A phenylalanine on a strand of the target, flanked in sequence by another phenylalanine and a tryptophan, marks the site explored here. The target is the acyl-CoA thioesterase YbgC from a BD1-7 clade bacterium, and its partner is a 68-residue minibinder.

Target sequence: MVSTPNKTQPLAEFFWRVRAYIEDTDAGGIVYHGNYLNYMERARTESLRALGFDKTYVTGAEILLVVHSLAIDYKQPAVLDDELLVEAHVMGLKRTSITFRQNILRGTELLTEATVKIACINKNTMRPVAMPDELSAALRRWIDVGELAGVAM

Starting binder: GREWTDAEAIAAAKRRFKLPDDTELTIHGREVKPLPGSPDLYSIVYLSYIDRDGKRQRLRLPSLIPAQ

Predicted complex (target, then binder):
């Protein structure tokens, strides 16, 4: 089976739904802070899949997309059984990195916001490498469409 | 109904974006879209206001719509 990159519609915004389960919580039924990172990673993964860049594509291009750095602000806690929207959008793009802006919402309430820098790494050398042109072009289109739609921030 | 009234959306936007209570928000439209990987939907309310410099600021207020 061959993955066909870039066959889907361009993204303006991307949301992924998660429910906070008991396994995600710590004392008091509050979601443990590390699990917000997992929720955000799922949203990033699924946003790339929606653009046509799933695990098969990444493996075939011999790259890894790894977290280089992140800044996260925990404004209000998520709790057991919350239904959350996890937002991902691309706010910046360089030859070897992607900067995501991500929010986690309960209803319209902002619980967590983050900026996540993803590095593109050659999977054999573990050194930075330029993103494939198809991926870079799709992410640039996402930035452009998102700006026109007002997704910035 | 699961849709927000205009008054509810305006109140939610003021809280979400930390706008002064006296901000005059205008709703320009609403969209309801499918949520990937889920039977749920999400909505986006599009709003704007005129800031203190006289410039129009545009806002997007997303929210989950759980499946029935």
């Amino acid at each position: 089976m061959v993955s066909t990159p870039n066959k889907t519609q361009p993204l303006a915004e991307f949301f992924w739904r998660v429910r906070a389960y008991i396994e995600d919580t710590d004392a008091g039924g509050i979601v443990y802070h590390g699990n917000y990172l997992n929720y955000m990673e799922r949203a990033r993964t699924e946003s790339l899949r929606a653009l046509g860049f799933d695990k098969t594509y990444v493996t075939g291009a011999e790259i890894l997309l790894v977290v280089h750095s992140l800044a996260i602000d925990y404004k209000q806690p998520a709790v057991l059984d919350d239904e959350l929207l996890v937002e991902a959008h691309v706010m910046g793009l360089k030859r070897t990195s992607i900067t995501f802006r991500q929010n986690i919402l309960r209803g319209t309430e902002l619980l967590t916001e983050a900026t996540v820098k993803i590095a593109c790494i050659n999977k054999n050398t573990m050194r930075p490498v330029a993103m494939p042109d198809e991926l870079s072009a799709a992410l640039r289109r996402w930035i452009d469409v998102g700006e026109l739609a007002g997704v910035a921030m | 109904g699961r849709e927000w009234t205009d008054a509810e959306a305006i109140a939610a936007a003021k809280r979400r974006f930390k706008l002064p209570d006296d901000t005059e928000l205008t709703i320009h439209g609403r969209e309801v879209k499918p949520l990937p990987g889920s039977p749920d939907l999400y909505s986006i309310v599009y709003l704007s206001y005129i800031d203190r410099d006289g410039k129009r600021q545009r806002l997007r207020l997303p929210s989950l719509i759980p499946a029935q």

All structures and binding changes here are computed, and none has been checked by experiment. Each variant mutates the baseline, meaning the best binder so far.

## Variant 1: the second strand

What do two tyrosines, D40Y and I44Y, do?

Result: Predicted affinity falls sharply, and the model cannot place the binder reliably. In the baseline, binder Asp40 forms a salt bridge with target Arg17, and binder Ile44 rests against target Glu13. Lost charge pairing or added bulk could be responsible.

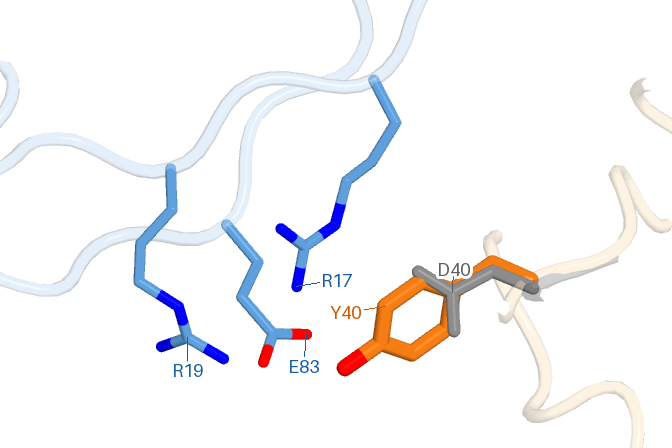
D40Y laid onto the earlier pose near target Arg17, Arg19 and Glu83, with the old side chain gray, the new one orange and target residues blue. These views use one predicted model apiece and draw its polar contacts as dashes; some don't hold up in repeat predictions, and the text doesn't count them.

## Variant 2: a loop and a strand

How does the binder fare with W4L and L41R?

Result: It is more likely to bind, by the model. Binder Trp4 lies against target Thr108, which the smaller leucine only grazes, and position 41 makes no lasting target contact either way. The contacts do not explain the gain. Both mutations enter the baseline.

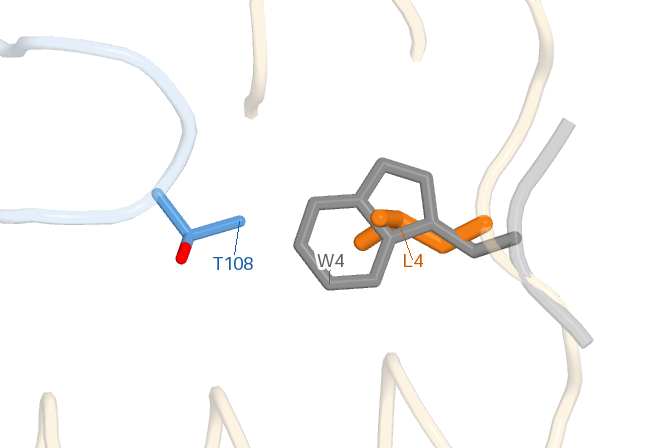
W4L beside target Thr108.

## Variant 3: one loop

What follows from L35I with G37R?

Result: The pair is predicted to weaken binding greatly. Binder Leu35 touches target Phe15, Arg17 and Leu85, but isoleucine, which branches nearer the backbone, misses Phe15. The new arginine leans on target Trp16, which glycine hardly reaches, yet sits near target Arg49. Both lost packing and charge repulsion may contribute.

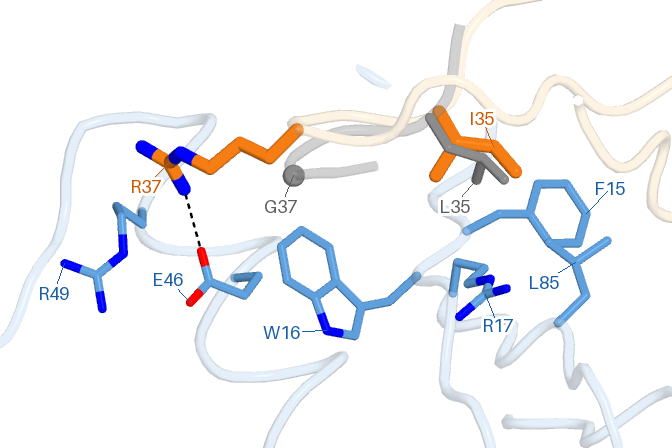
L35I and G37R with target Phe15, Trp16, Arg17, Glu46, Arg49 and Leu85.

## Variant 4: two isoleucines

What is the effect of R16I and L64I?

Result: Predicted affinity drops steeply, with no trustworthy pose. In the baseline, binder Arg16 reaches from the helix to target Leu110, and binder Leu64, on the third strand, covers target Glu83 and Leu85. Isoleucine may match neither arginine's reach nor leucine's shape.

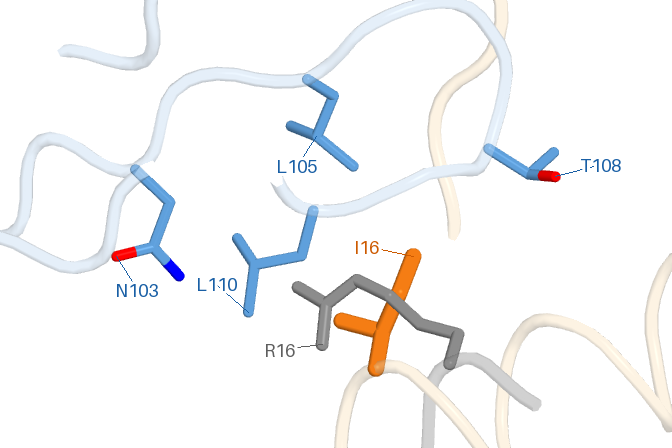
R16I near target Asn103, Leu105, Thr108 and Leu110.

## Variant 5: smaller side chains

Where do P36S and L64V lead?

Result: By the model, this variant is much less likely to bind. Binder Pro36 nestles against target Phe14 and Trp16, while serine retains only Trp16. Valine at 64 keeps target Leu85 but loses Glu83. Both mutations thin the packing, a plausible cause.

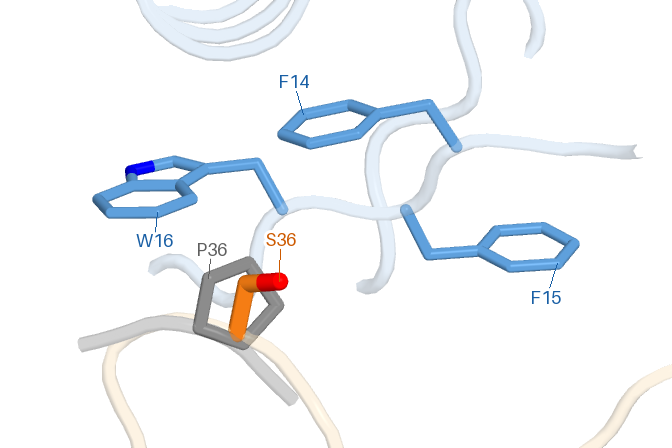
P36S beside target Phe14, Phe15 and Trp16.

## Variant 6: helix and third strand

What happens with R16S and L64R?

Result: Binding is predicted to weaken severely, and the pose is uncertain. Serine is probably too short to replace the contact with target Leu110. Arginine at 64 could in principle pair with target Glu83, but it also puts a charge where leucine covers hydrophobic target Leu85.

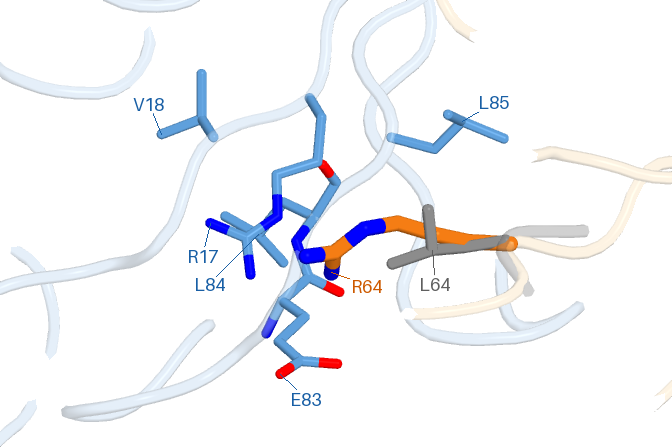
L64R laid onto the earlier pose near target Arg17, Glu83 and Leu85.

## Variant 7: the rim

What do R15T and P66I change?

Result: Predicted affinity stays about level. Binder position 15 loses a faint touch on target Thr108, while isoleucine at 66 packs against target Glu83, which proline only brushes. These changes may be minor or may cancel. The baseline stays.

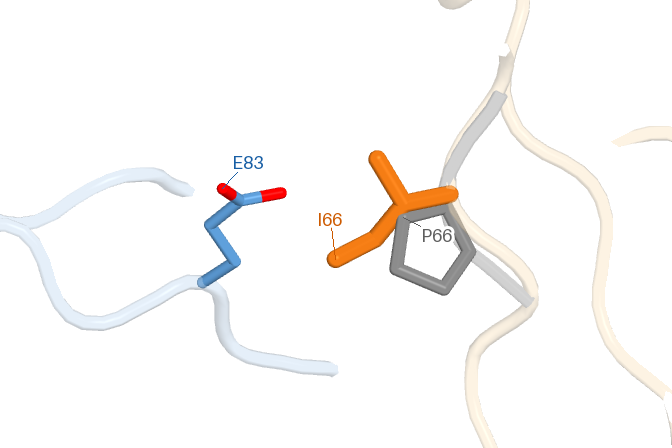
P66I next to target Glu83.

## Variant 8: asparagine and alanine

How do R16N and L61A play out?

Result: The binder is less likely to bind, by the model. Asparagine keeps contact with target Leu110 and hydrogen-bonds to the backbone there and at Thr108. Alanine, however, gives up binder Leu61's packing on target Thr108. Binder Leu4 and Arg15 now engage that threonine, while binder Lys18 nears the like-charged target Lys75. New hydrogen bonds, then, do not guarantee a predicted gain.

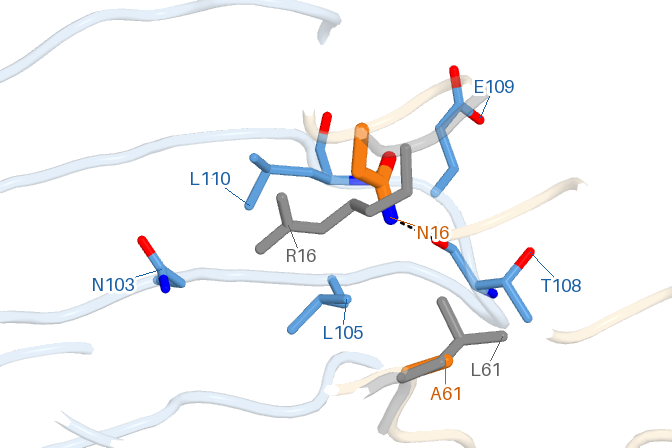
R16N and L61A around target Leu105, Thr108, Glu109 and Leu110.

## Variant 9: first and third strands

What comes of K33N and S63P?

Result: Predicted affinity falls a long way, and no dependable pose emerges. Asparagine cannot reproduce binder Lys33's salt bridge with target Glu13. Binder Ser63 sits against target Thr108, and proline, lacking a backbone NH, may distort its strand.

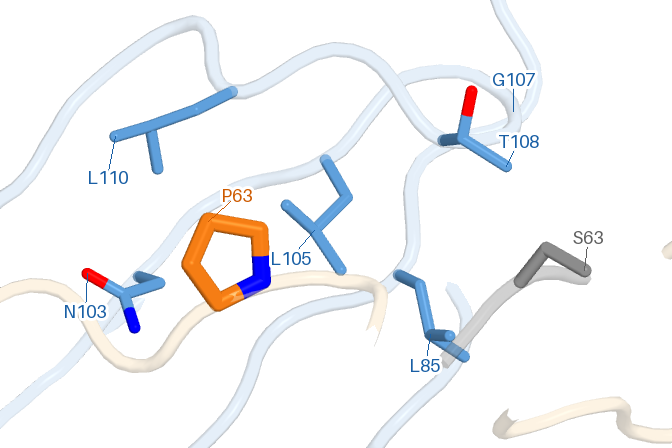
S63P laid onto the earlier pose near target Leu85, Leu105, Gly107 and Thr108.

## Variant 10: glutamine and phenylalanine

How does the model treat L4Q with Y46F?

Result: They are predicted to weaken binding. Before and after, binder position 4 just skims target Thr108 and position 46 just skims target Ala149. The contacts offer no explanation.

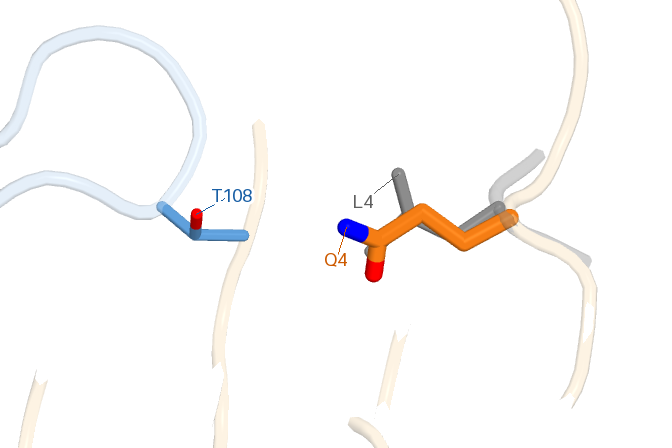
L4Q beside target Thr108.

## Variant 11: loop and first strand

What do L4W and E31T bring?

Result: Predicted affinity falls. The restored tryptophan finds no stable target contact. Threonine removes binder Glu31's like charge near target Glu13, but binder Arg60 loses its salt bridge to that same glutamate. This loss may outweigh both the relief and a new hydrogen bond from binder Arg16 to the backbone of target Thr108.

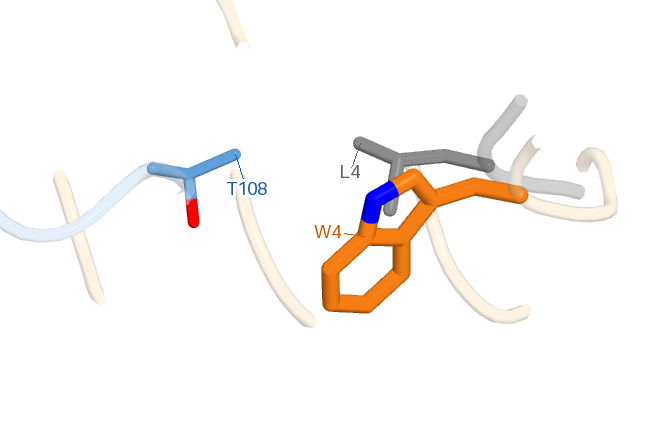
L4W near target Thr108.

## Variant 12: loop and second strand

What is the outcome of S38N and Y42H?

Result: The model makes this variant less likely to bind. Binder Tyr42 packs against target Glu13, Phe15 and Leu85 and hydrogen-bonds to Glu13. The shorter histidine keeps only the hydrophobic partners, which may explain the decline. Asparagine at 38 settles closer against target Arg17, and binder Leu64 and Ile44 pick up target Arg17 and Phe15 respectively, apparently without compensating.

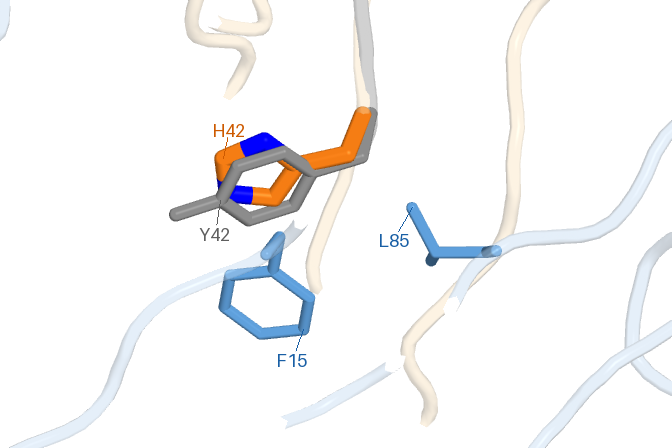
Y42H by target Phe15 and Leu85, with the old binder laid onto the new pose.

## Variant 13: leucine and tyrosine

What happens when R16L joins L35Y?

Result: Predicted affinity plunges, and the binder's placement is unreliable. Leucine lacks the length of the arginine that meets target Leu110. A tyrosine ring may fit poorly where binder Leu35 sits among target Phe15, Arg17 and Leu85.

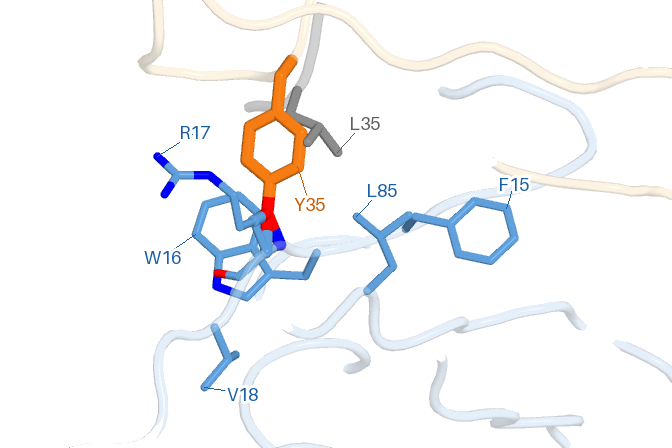
L35Y among target Phe15, Trp16, Arg17 and Leu85.

## Variant 14: larger hydrophobic residues

How do L35M and P62F compare with the baseline?

Result: Together they are predicted to weaken binding. Methionine keeps binder Leu35's partners and adds target Trp16. Phenylalanine at 62 keeps target Phe15 but trades proline's contact with target Leu105 for Glu13, perhaps a poorer partner for a nonpolar ring. Elsewhere, binder Arg15 gains a salt bridge with target Glu109 and binder Tyr46 meets target Met153, so added contacts alone are not enough.

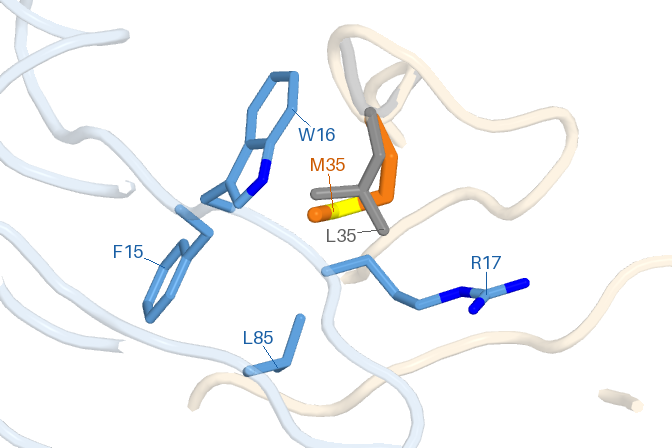
L35M with target Phe15, Trp16, Arg17 and Leu85.

## Variant 15: alanine and glycine

What do R16A and S63G do?

Result: The binder is far less likely to bind, by the model, and its pose moves. Alanine scarcely reaches target Leu110, and glycine only brushes target Leu85, Gly107 and Thr108. Binder Ala12 leaves target Thr108, binder Lys18 approaches target Lys75, and binder Arg60 meets target Leu11. The grip around the Thr108 loop appears to slacken.

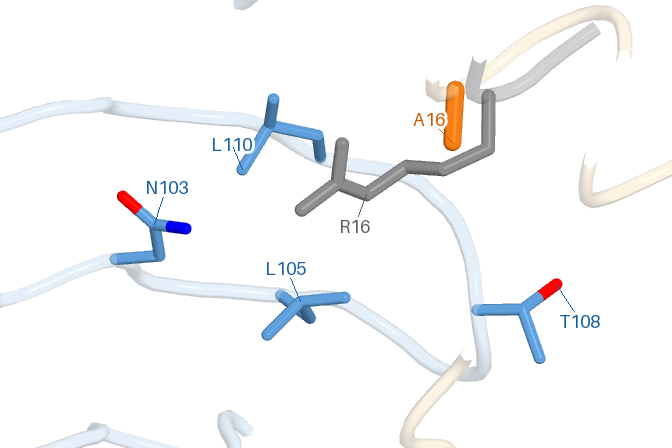
R16A near target Asn103, Leu105, Thr108 and Leu110.

## Variant 16: phenylalanine and isoleucine

What follows from R16F and S63I?

Result: Predicted affinity falls heavily, leaving no credible pose. A rigid ring replaces the flexible arginine at target Leu110, and a branched side chain replaces serine at target Thr108. Either might fit badly, but without a pose that is conjecture.

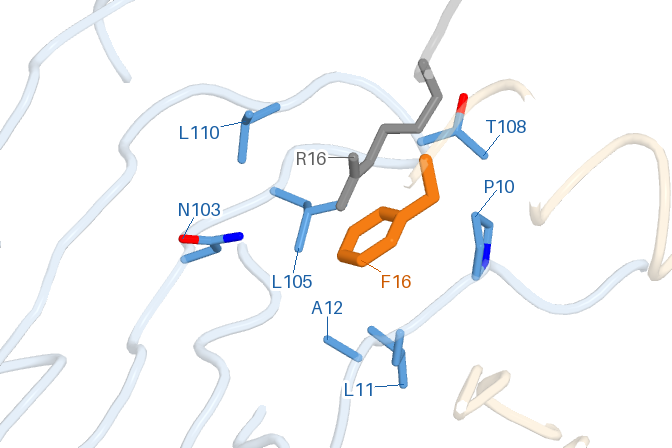
R16F near target Leu11, Asn103, Leu105, Thr108 and Leu110.

## Variant 17: lysine and methionine

What is the effect of R52K with S63M?

Result: Predicted affinity rises. Binder loop position 52 makes no lasting target contact with either residue. Methionine keeps serine's contact with target Thr108 and extends to Gly107, while binder Leu64 gains target Arg17. A flexible, unbranched chain may suit this loop, though its effect is not separated from R52K. Both mutations are kept.

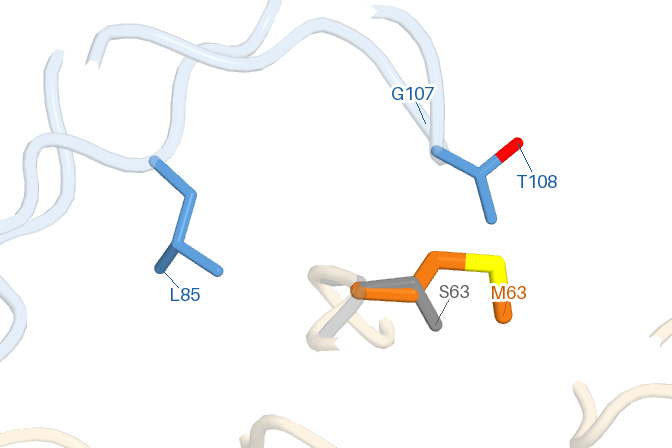
S63M beside target Leu85, Gly107 and Thr108.

## The final binder

Variant 17 is the best overall, carrying W4L, L41R, R52K and S63M. By the model, it is far more likely to bind than the start, and its interface is predicted with confidence.

Final binder: GRELTDAEAIAAAKRRFKLPDDTELTIHGREVKPLPGSPDRYSIVYLSYIDKDGKRQRLRLPMLIPAQ

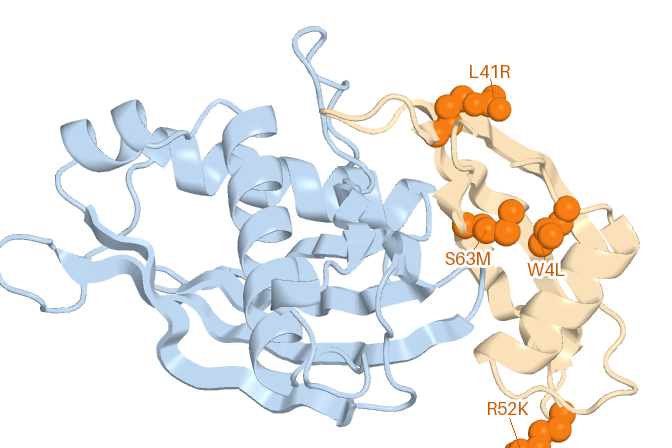
The final complex, with the target pale blue, the binder pale orange and side chains that differ from the start as orange spheres.

## What this target wants

The predictions favor close hydrophobic packing around target Phe15 and Leu85, supplied by binder Leu35, Tyr42, Ile44, Pro62 and Leu64. Binder Pro36 covers target Phe14 and Trp16, and Pro62 also reaches target Leu105. Complementary charges border this patch: binder Asp40 pairs with target Arg17, and binder Arg60 with target Glu13 and Glu87.

Around target Gly107, Thr108 and Leu110, the favored binder residues are Ala12, a long arginine at 16, leucine at 61 and methionine at 63.

The predictions discourage replacing binder Arg16, Leu35 or Leu64, even with similar residues. They also argue against proline, glycine or isoleucine at 63, giving up salt bridges, and placing positive charge near target Arg49 or Lys75. Because every variant changes two residues, these preferences are inferences about individual positions.